Antibody substitutions against a putative tail fiber protein from Lachnospiraceae

An aspartate in a target loop, engaged by positive side chains from both antibody chains, was the most distinctive residue of this site. The target was the Lachnospiraceae putative tail fiber protein with a gp53-like C-terminal domain, possibly represented by just one domain, and the binder was an antibody Fv. All structures and binding outcomes here were computed, and none came from an assay.

Target sequence: MLIFVIFNYIKYKKNAELNHNLGFEYGVDDNRYYKKYNNGLLEMWGSVVIDKSSGYGTITFPMDYANKAFRVFATQCYNSSAVPVMICSAQQQSTSTCIIYGRTHDGKTPSVNTTVWWNSIGYWKV

Starting design: VH: QVQLKQSGPGLVQPSQSLSITCTVSGFSLTIHGVHWVRQSPGKGLEWLGVILSDGETKYNTPFTSRLSINKDNSKSQVFFKMNSLQSNDTAIYYCARPYTLTRYAFAYWGQGTLVTVSA VL: DILLTQSPVILSVSPGERVSFSCRASQSVEIYLHWYQQRTNGSPRLLIKYASQSMDGIPSRFSGSGSGTDFTLSINSVESEDIADYYCQQDVRKRATFGAGTKLELK

Here is the predicted structure of the unmutated complex.
């Protein structure tokens, strides 16, 4: 009993110290947001326009990820009653950039230039 | 919104020091670094160095012995100093800020300071 | 240092023509290649970042392409306001170098 209580307390305190060490810098630069954690985690988010003729847009991150292991999630910003719904996919292009492709359900590019919201997570140091 | 405004001398004697002040607005020096680039007839556009948001400096190798960049975050001012000027240092000197915090796509430029090193 | 070679040195064209500017790197710069316009007595103006990304407010007639060592800036229909010098610049290892420039002039 006492050994389990002490072990669980030590585990709890270690987890609390890890959470405390998640201090971060937060900022925004040209409507691109970043949350840079002291432990090396980095989150960034913003918006990008999918060009109707090419069917993609390119995210420029406010700062670099350490490598291309980051992940990006994007969803269409539905600000207009006339914009068709589309599906987004992401391709890591570099540690500084990510390509977002947009396609309607029938595989076509959007009929108009279309804003998507994106969120990303990875590491600024490893 | 983002502006970089430069001041400093236009005519400098050989072996003297050059000092230029870049006053910034529309962004914080605690977030963005400020770079220095010159443009000369002999070598075109040359990157000289940077002072980063944390105050760390990086200088292009040919200039490490005579270039000093400092800043005052509260005054939004960056101070460029280069010693021992010679005639081939005649150039337009720019301060510039990148588009992102870590890469050097220079989105914003000062108006430039023409520096002439007389013989 | 990475050498950027721009060609040609001068482009002479009529209004409405398509033009292309070449920039070749001595070693790969990945996508970290940026294009600038500089008008007489002006500061450089960033047109295209990361090889192909247009800056806000840049006319759609400007486009960039390429990766690695071979890059192109294009104007699909030249206007008189486009008369300027054009420079490429890389920063793949966070140490910037610039090309010598290409002058665009009207015939």
């Amino acid at each position: 009993m006492l050994i389990f209580v002490i072990f669980n307390y030590i585990k709890y305190k270690k987890n609390a110290e890890l959470n405390h060490n998640l201090g971060f810098e937060y900022g925004v630069d040209d409507n691109r947001y970043y949350k840079k954690y002291n432990n090396g985690l980095l989150e960034m988010w913003g918006s990008v326009v999918i060009d109707k003729s090419s069917g993609y847009g390119t995210i420029t991150f406010p700062m670099d990820y350490a490598n291309k292991a980051f992940r990006v999630f994007a969803t269409q910003c539905y600000n207009s009653s006339a914009v068709p719904v589309m599906i987004c996919s992401a391709q890591q292009q570099s540690t500084s950039t990510c390509i977002i492709y947009g396609r309607t359900h029938d595989g076509k590019t959007p009929s108009v230039n279309t804003t998507v919201w994106w969120n990303s997570i990875g590491y600024w140091k490893v | 919104q983002v502006q970089l405004k430069q001041s400093g001398p236009g005519l400098v004697q050989p072996s003297q020091s050059l000092s230029i002040t870049c006053t910034v607005s529309g962004f914080s020096l605690t977030i963005h670094g400020v770079h220095w680039v010159r443009q000369s007839p002999g070598k075109g556009l040359e990157w000289l160095g940077v002072i980063l948001s944390d105050g760390e400096t990086k200088y292009n190798t040919p200039f490490t012995s005579r270039l000093s960049i400092n800043k005052d975050n509260s005054k939004s001012q960056v101070f460029f100093k280069m010693n021992s000027l010679q005639s081939n240092d005649t150039a337009i000197y720019y301060c510039a800020r990148p588009y992102t915090l870590t890469r050097y796509a220079f989105a914003y430029w000062g108006q430039g300071t023409l520096v002439t090193v007389s013989a | 240092d990475i050498l950027l070679t721009q060609s040609p040195v001068i482009l002479s064209v009529s209004p409405g023509e398509r033009v292309s500017f070449s920039c070749r790197a001595s070693q790969s710069v990945e996508i970290y290649l940026h294009w600038y316009q500089q008008r007489t007595n002006g500061s450089p103006r960033l047109l295209i970042k990361y090889a192909s990304q247009s800056m806000d407010g840049i006319p759609s007639r400007f486009s960039g392409s390429g990766s690695g060592t071979d890059f192109t800036l294009s104007i699909n229909s030249v206007e008189s306001e486009d008369i300027a010098d054009y420079y490429c610049q890389q920063d793949v290892r966070k140490r910037a170098t610039f090309g010598a420039g290409t002058k665009l002039e009207l015939k």

Numbering is sequential along each chain, and antibody residues carry a VH or VL prefix. The aspartate, target D64, formed salt bridges with VH R103 and VL K94. CDR-H3 also reached target D30, R32, Y34, T60, P62 and M63, while VL faced a patch of serines and threonines. Each variant was made from, and compared with, the baseline, meaning the best design up to that point.

Predicted binding after VL Y50I was far weaker. The CDR-L2 tyrosine had rested against target T60 and T97, whereas isoleucine reached only T97. VL I31 also lost T97, though VH H32 gained contact with target D29. A branched aliphatic group may have fitted these threonines less well than a flat ring.

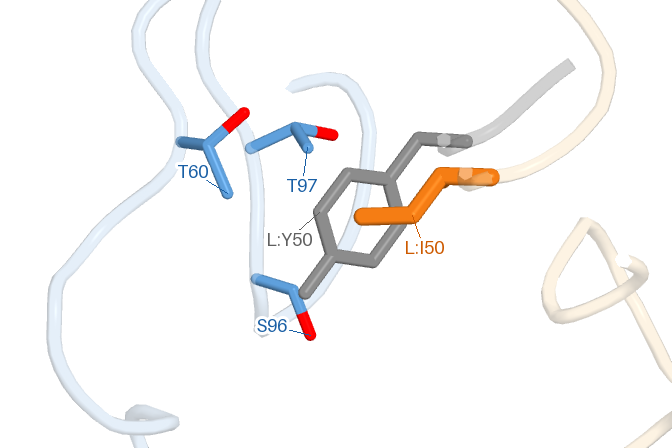
VL Y50I beside target T60, S96 and T97, with the old side chain in gray, the new one in orange and target residues in blue. The close-ups each come from a single predicted structure, whose polar contacts are dashed; the description keeps to bonds found in a majority of the models.

According to the structural model, VL Y32W sharply decreased binding to the target. The CDR-L1 tyrosine had hydrogen bonded to target S94, T95 and S96 while lying against S96. The variant could not be docked reliably, so its contacts were unknown. Tryptophan is bulkier and has no hydroxyl, and either difference could have mattered in this polar loop.

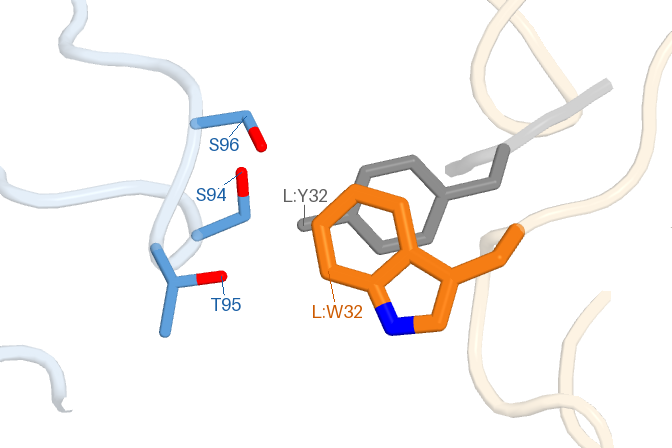
VL Y32W with target S94, T95 and S96.

The variant combining VH Y99Q and VH R103N was predicted to bind far more weakly than the baseline. In CDR-H3, the tyrosine had hydrogen bonded to target D30, made a backbone hydrogen bond with R32, and covered R32 and T60. The arginine had paired with target D64 and hydrogen bonded to S96. No trustworthy complex emerged. A ring and a positive charge were removed together, so the loss could not be assigned to either.

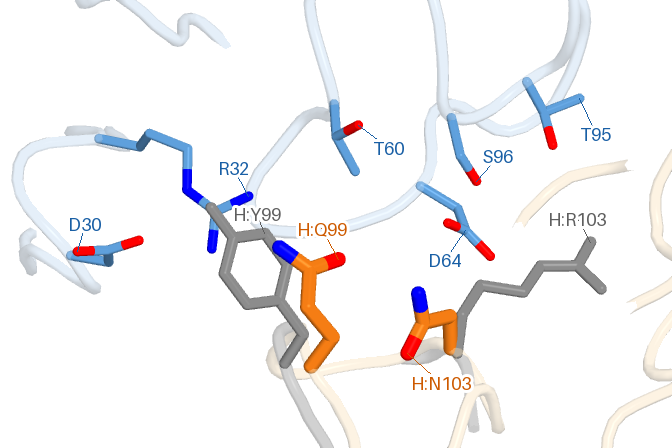
VH Y99Q and VH R103N among target D30, R32, T60, D64 and S96.

With VL Y50Q, the modelled interaction suffered badly. Nothing dependable could be said about what replaced the tyrosine's contacts with target T60 and T97. Flexible, polar glutamine had fared poorly just as hydrophobic isoleucine had, which suggested that ring shape mattered more here than polarity.

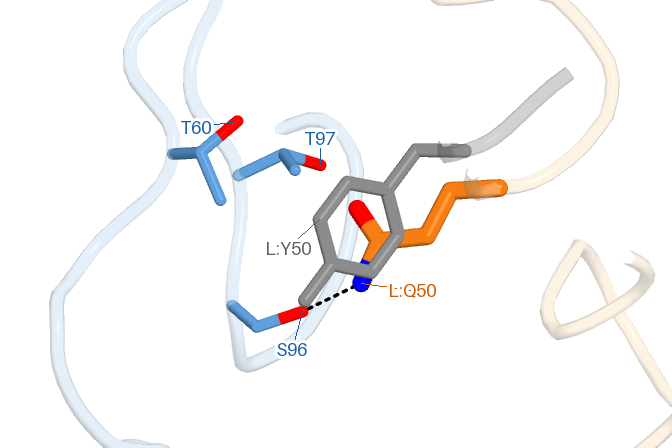
VL Y50Q near target T60, S96 and T97.

VH R97S was a large predicted regression. This CDR-H3 arginine had only grazed target D29, and the serine variant had no well-defined binding position. So slight a contact did not explain the result. The arginine may have offered longer-range attraction to the aspartate or supported the loop's shape.

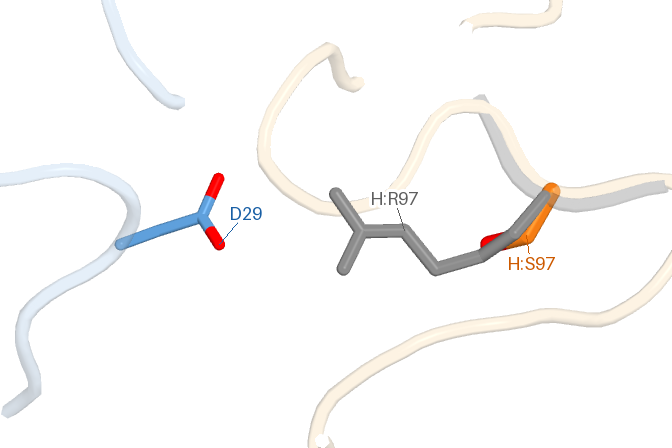
VH R97S near target D29, with the variant laid onto the earlier design's pose.

With VH L101M, binding was expected to be better. Leucine had nestled against target Y34, P62 and M63, with a backbone-to-backbone hydrogen bond to P62. Methionine kept that bond and the contacts with Y34 and M63, though it lay less clearly against P62. VH T102 gained contact with target D64, while VL I31 lost T97. The flexible, unbranched side chain may have settled more easily into this hydrophobic patch. The variant became the baseline.

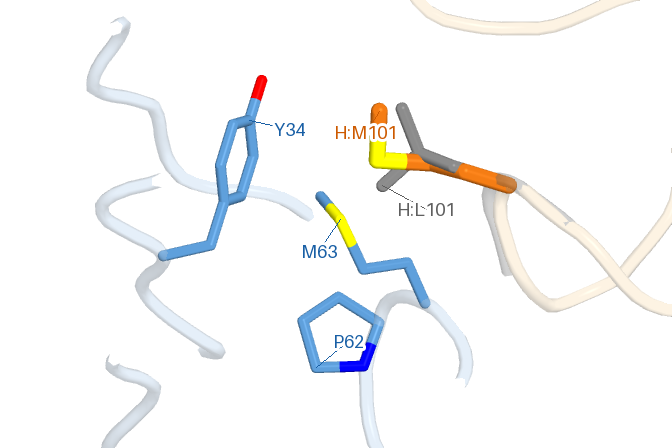
VH L101M with target Y34, P62 and M63.

Computed binding after VL I31L was about the same. The CDR-L1 isoleucine had touched target S94, and leucine touched both S94 and Q93. Extra reach between similarly sized hydrophobic residues brought no evident benefit, and isoleucine stayed.

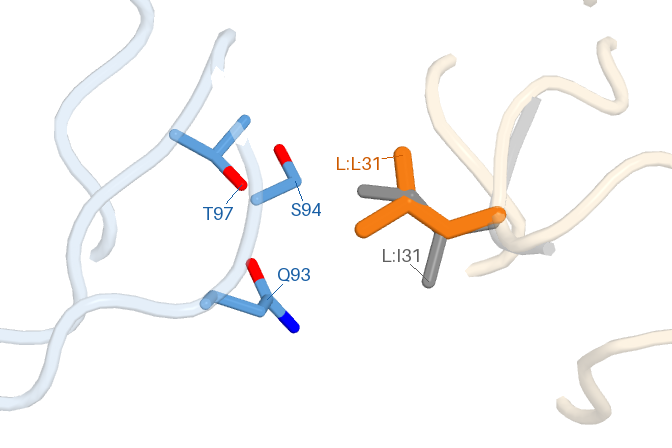
VL I31L near target Q93, S94 and T97.

In the model, VH T100I greatly decreased binding. The CDR-H3 threonine had sat against target P62, and the isoleucine variant could not be placed with confidence. Although a hydrophobic group might seem suited to proline, the added bulk may have crowded the loop, or the lost hydroxyl may have helped hold its conformation.

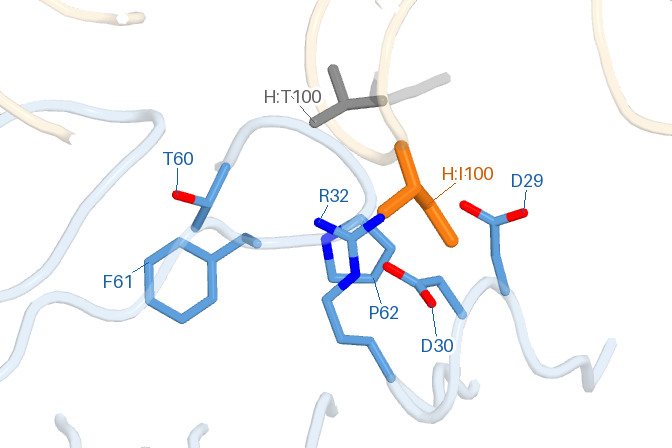
VH T100I, laid onto the earlier design's pose, near target R32, T60, F61 and P62.

The VL Y32R variant's predicted binding was far weaker than the baseline's. There, tyrosine had hydrogen bonded to target T95 and S96 and leaned on S96. The arginine variant gave no reliable arrangement. Arginine donates hydrogen bonds readily, but its failure alongside tryptophan's suggested that this loop needed tyrosine's particular combination of ring and hydroxyl.

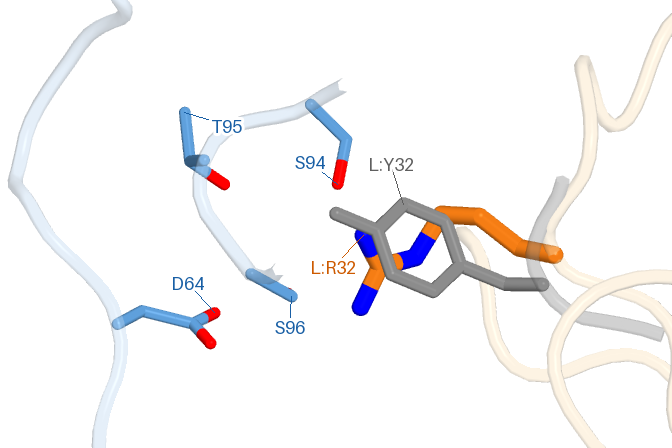
VL Y32R, laid onto the earlier design's pose, near target D64, S94, T95 and S96.

When VL Y32A and VL Y50L were made together, the computed interaction suffered heavily. They removed the tyrosines facing target T95 and S96 and target T60 and T97, respectively, and left the docking uncertain. The result agreed with the sensitivity of both positions but could not separate their contributions.

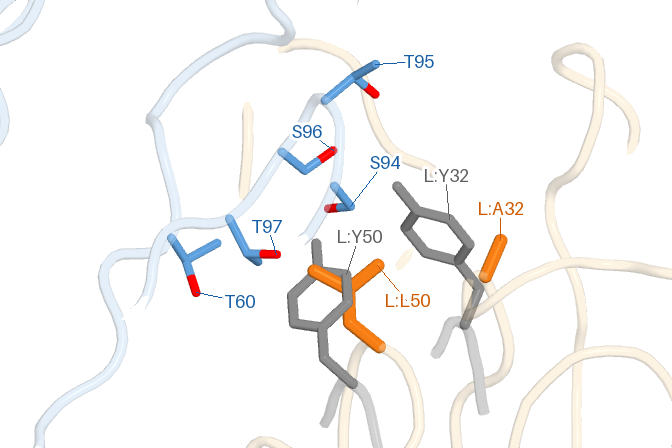
VL Y32A and VL Y50L with target T60 and S94 through T97.

VL Y50H brought essentially no predicted change from the baseline. Histidine kept the contact with target T97 and gave up T60. Isoleucine had done the same with a much poorer outcome, albeit before VH L101M, so losing T60 was unlikely to be the whole explanation there. A flat aromatic ring was what the tolerated residues shared. Tyrosine was retained.

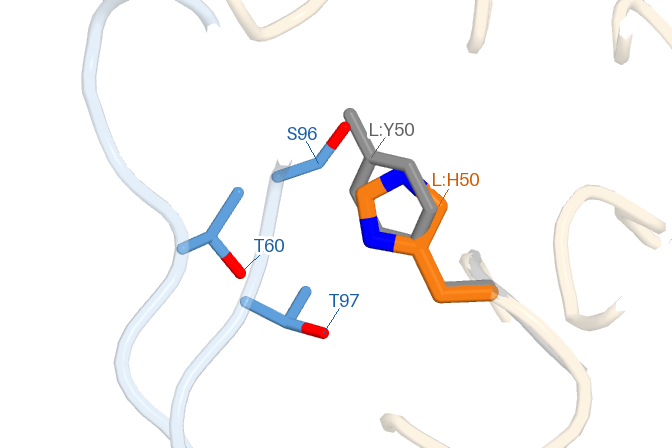
VL Y50H beside target T60, S96 and T97.

With VL K49Y, binding was likely to be better, according to the model. This framework lysine had simply touched target T60, whereas tyrosine both lay against it and hydrogen bonded to it. VL Y50 shifted its contact from target T60 to S96, and the hydrogen bonds from VL Q53 to T60 and from VH R103 to S96 disappeared. A ring with a hydroxyl plausibly suited an uncharged threonine well enough to outweigh those losses. The substitution was carried forward.

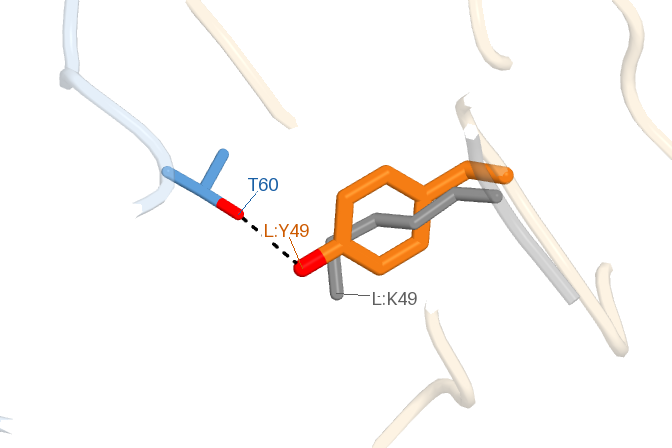
VL K49Y next to target T60.

Predicted binding after VH H32W together with VL S52T was stronger. In CDR-H1, tryptophan kept histidine's contact with target D29 but not its hydrogen bond. VL position 52, in CDR-L2, had no persistent target contact with either residue. Elsewhere, VH Y99 gained contact with target D30, and VH M101 lost a marginal one with P62. The broader tryptophan ring may have helped, but neither substitution was tested alone. Both entered the baseline.

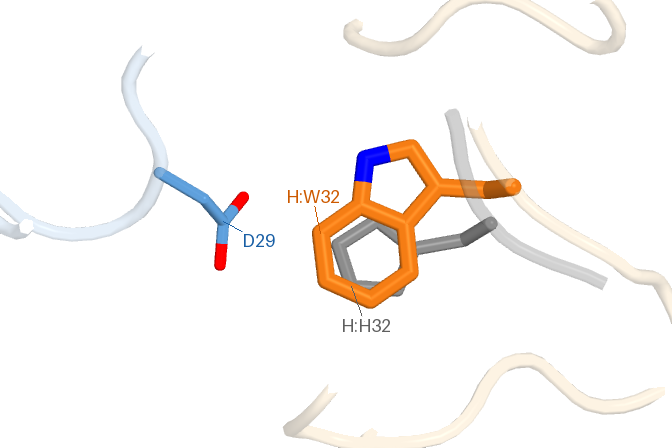
VH H32W with target D29.

The model indicated that VL V92E left binding largely unaffected. Neither valine nor glutamate at this CDR-L3 position engaged the target consistently, although VH R103 gained close contact with target D64. The new charge apparently had no target partner, and valine was kept.

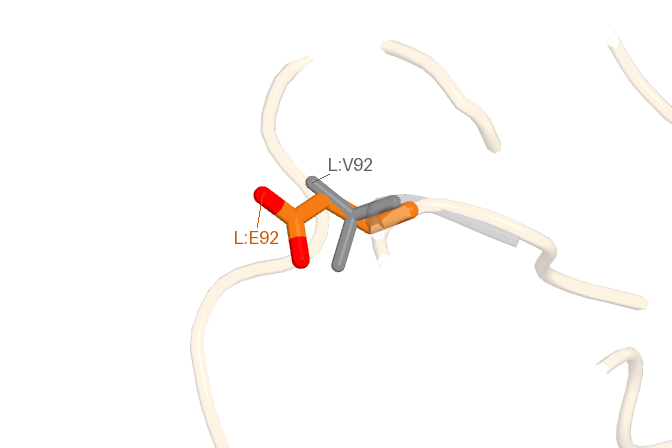
VL V92E, with no target residue close enough to be drawn.

For the VL I31T variant, computed binding was weaker than the baseline's. Isoleucine had only brushed target S94 and T97, and threonine held no lasting contact. Larger changes appeared in VH. VH T102 lost its contact with target M63 and its hydrogen bond to the D64 backbone, and VH R103 lost its salt bridge with D64. VH I31 gained target E25 and Y34, while VH R97 approached the likewise positive target R32. Since leucine had been tolerated, hydrophobic bulk at VL position 31 may have helped set the antibody's orientation. The baseline stood.

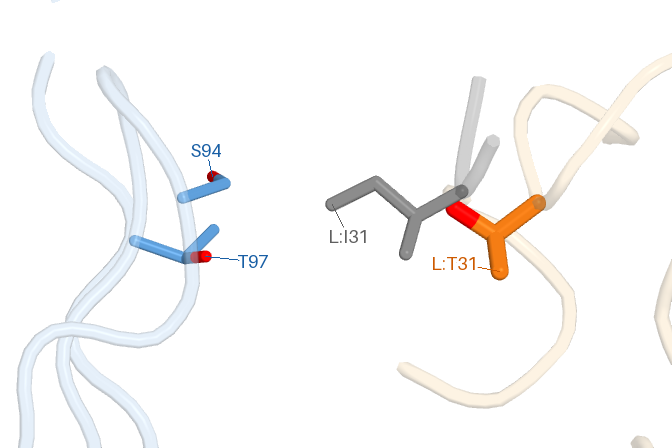
VL I31T near target S94 and T97.

With VL R93D, the predicted interaction was little affected. Neither residue at this CDR-L3 position made regular contact with the target, and the only gain was between VH I31 and target E25. Even charge reversal seemed to matter little away from the contact surface, and it was not adopted.

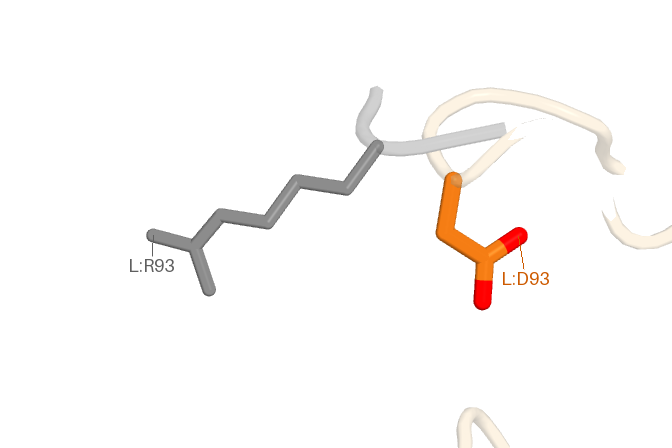
VL R93D, with no target residue within drawing range.

The best design overall carried VH H32W, VH L101M, VL K49Y and VL S52T. Its predicted binding was far better than that of the starting design, and its interface was modelled with confidence.

Final design: VH: QVQLKQSGPGLVQPSQSLSITCTVSGFSLTIWGVHWVRQSPGKGLEWLGVILSDGETKYNTPFTSRLSINKDNSKSQVFFKMNSLQSNDTAIYYCARPYTMTRYAFAYWGQGTLVTVSA VL: DILLTQSPVILSVSPGERVSFSCRASQSVEIYLHWYQQRTNGSPRLLIYYATQSMDGIPSRFSGSGSGTDFTLSINSVESEDIADYYCQQDVRKRATFGAGTKLELK

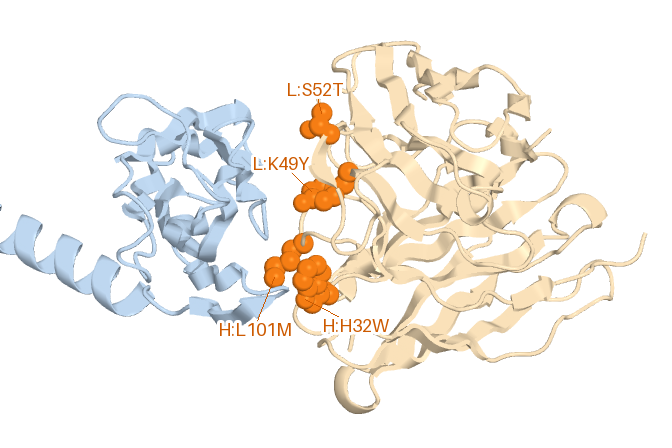
The final complex, with the target in pale blue, the binder in pale orange and side chains that differ from the start as orange spheres.

Taken together, the predictions favored a CDR-H3 that matched both the charged and the hydrophobic parts of this site. In the final model, VH R97 formed a salt bridge with target D29 and VH R103 with D64, and VH T102 hydrogen bonded to D64. VH Y99 spanned target D30, R32 and T60, though it and VH R103 were only changed together. Methionine was preferred to leucine at VH 101, against target Y34 and M63, and threonine to isoleucine at VH 100. Tryptophan at VH 32 suited target D29, with the caveat that it arrived alongside VL S52T.

On the serine and threonine patch, the predictions favored aromatic side chains: tyrosine at VL 32 for target S96, tyrosine at VL 49 for T60, and tyrosine or histidine at VL 50 for T97. Isoleucine or leucine served at VL 31. They argued against removing the VL 50 ring, replacing VL Y32 even with tryptophan, making VL 31 small and polar, or discarding VH R97 because its contact looked slight. Acidic substitutions at VL 92 and 93 offered no predicted gain, and VL D56, close to the similarly charged target D30, remained an untested possible source of repulsion.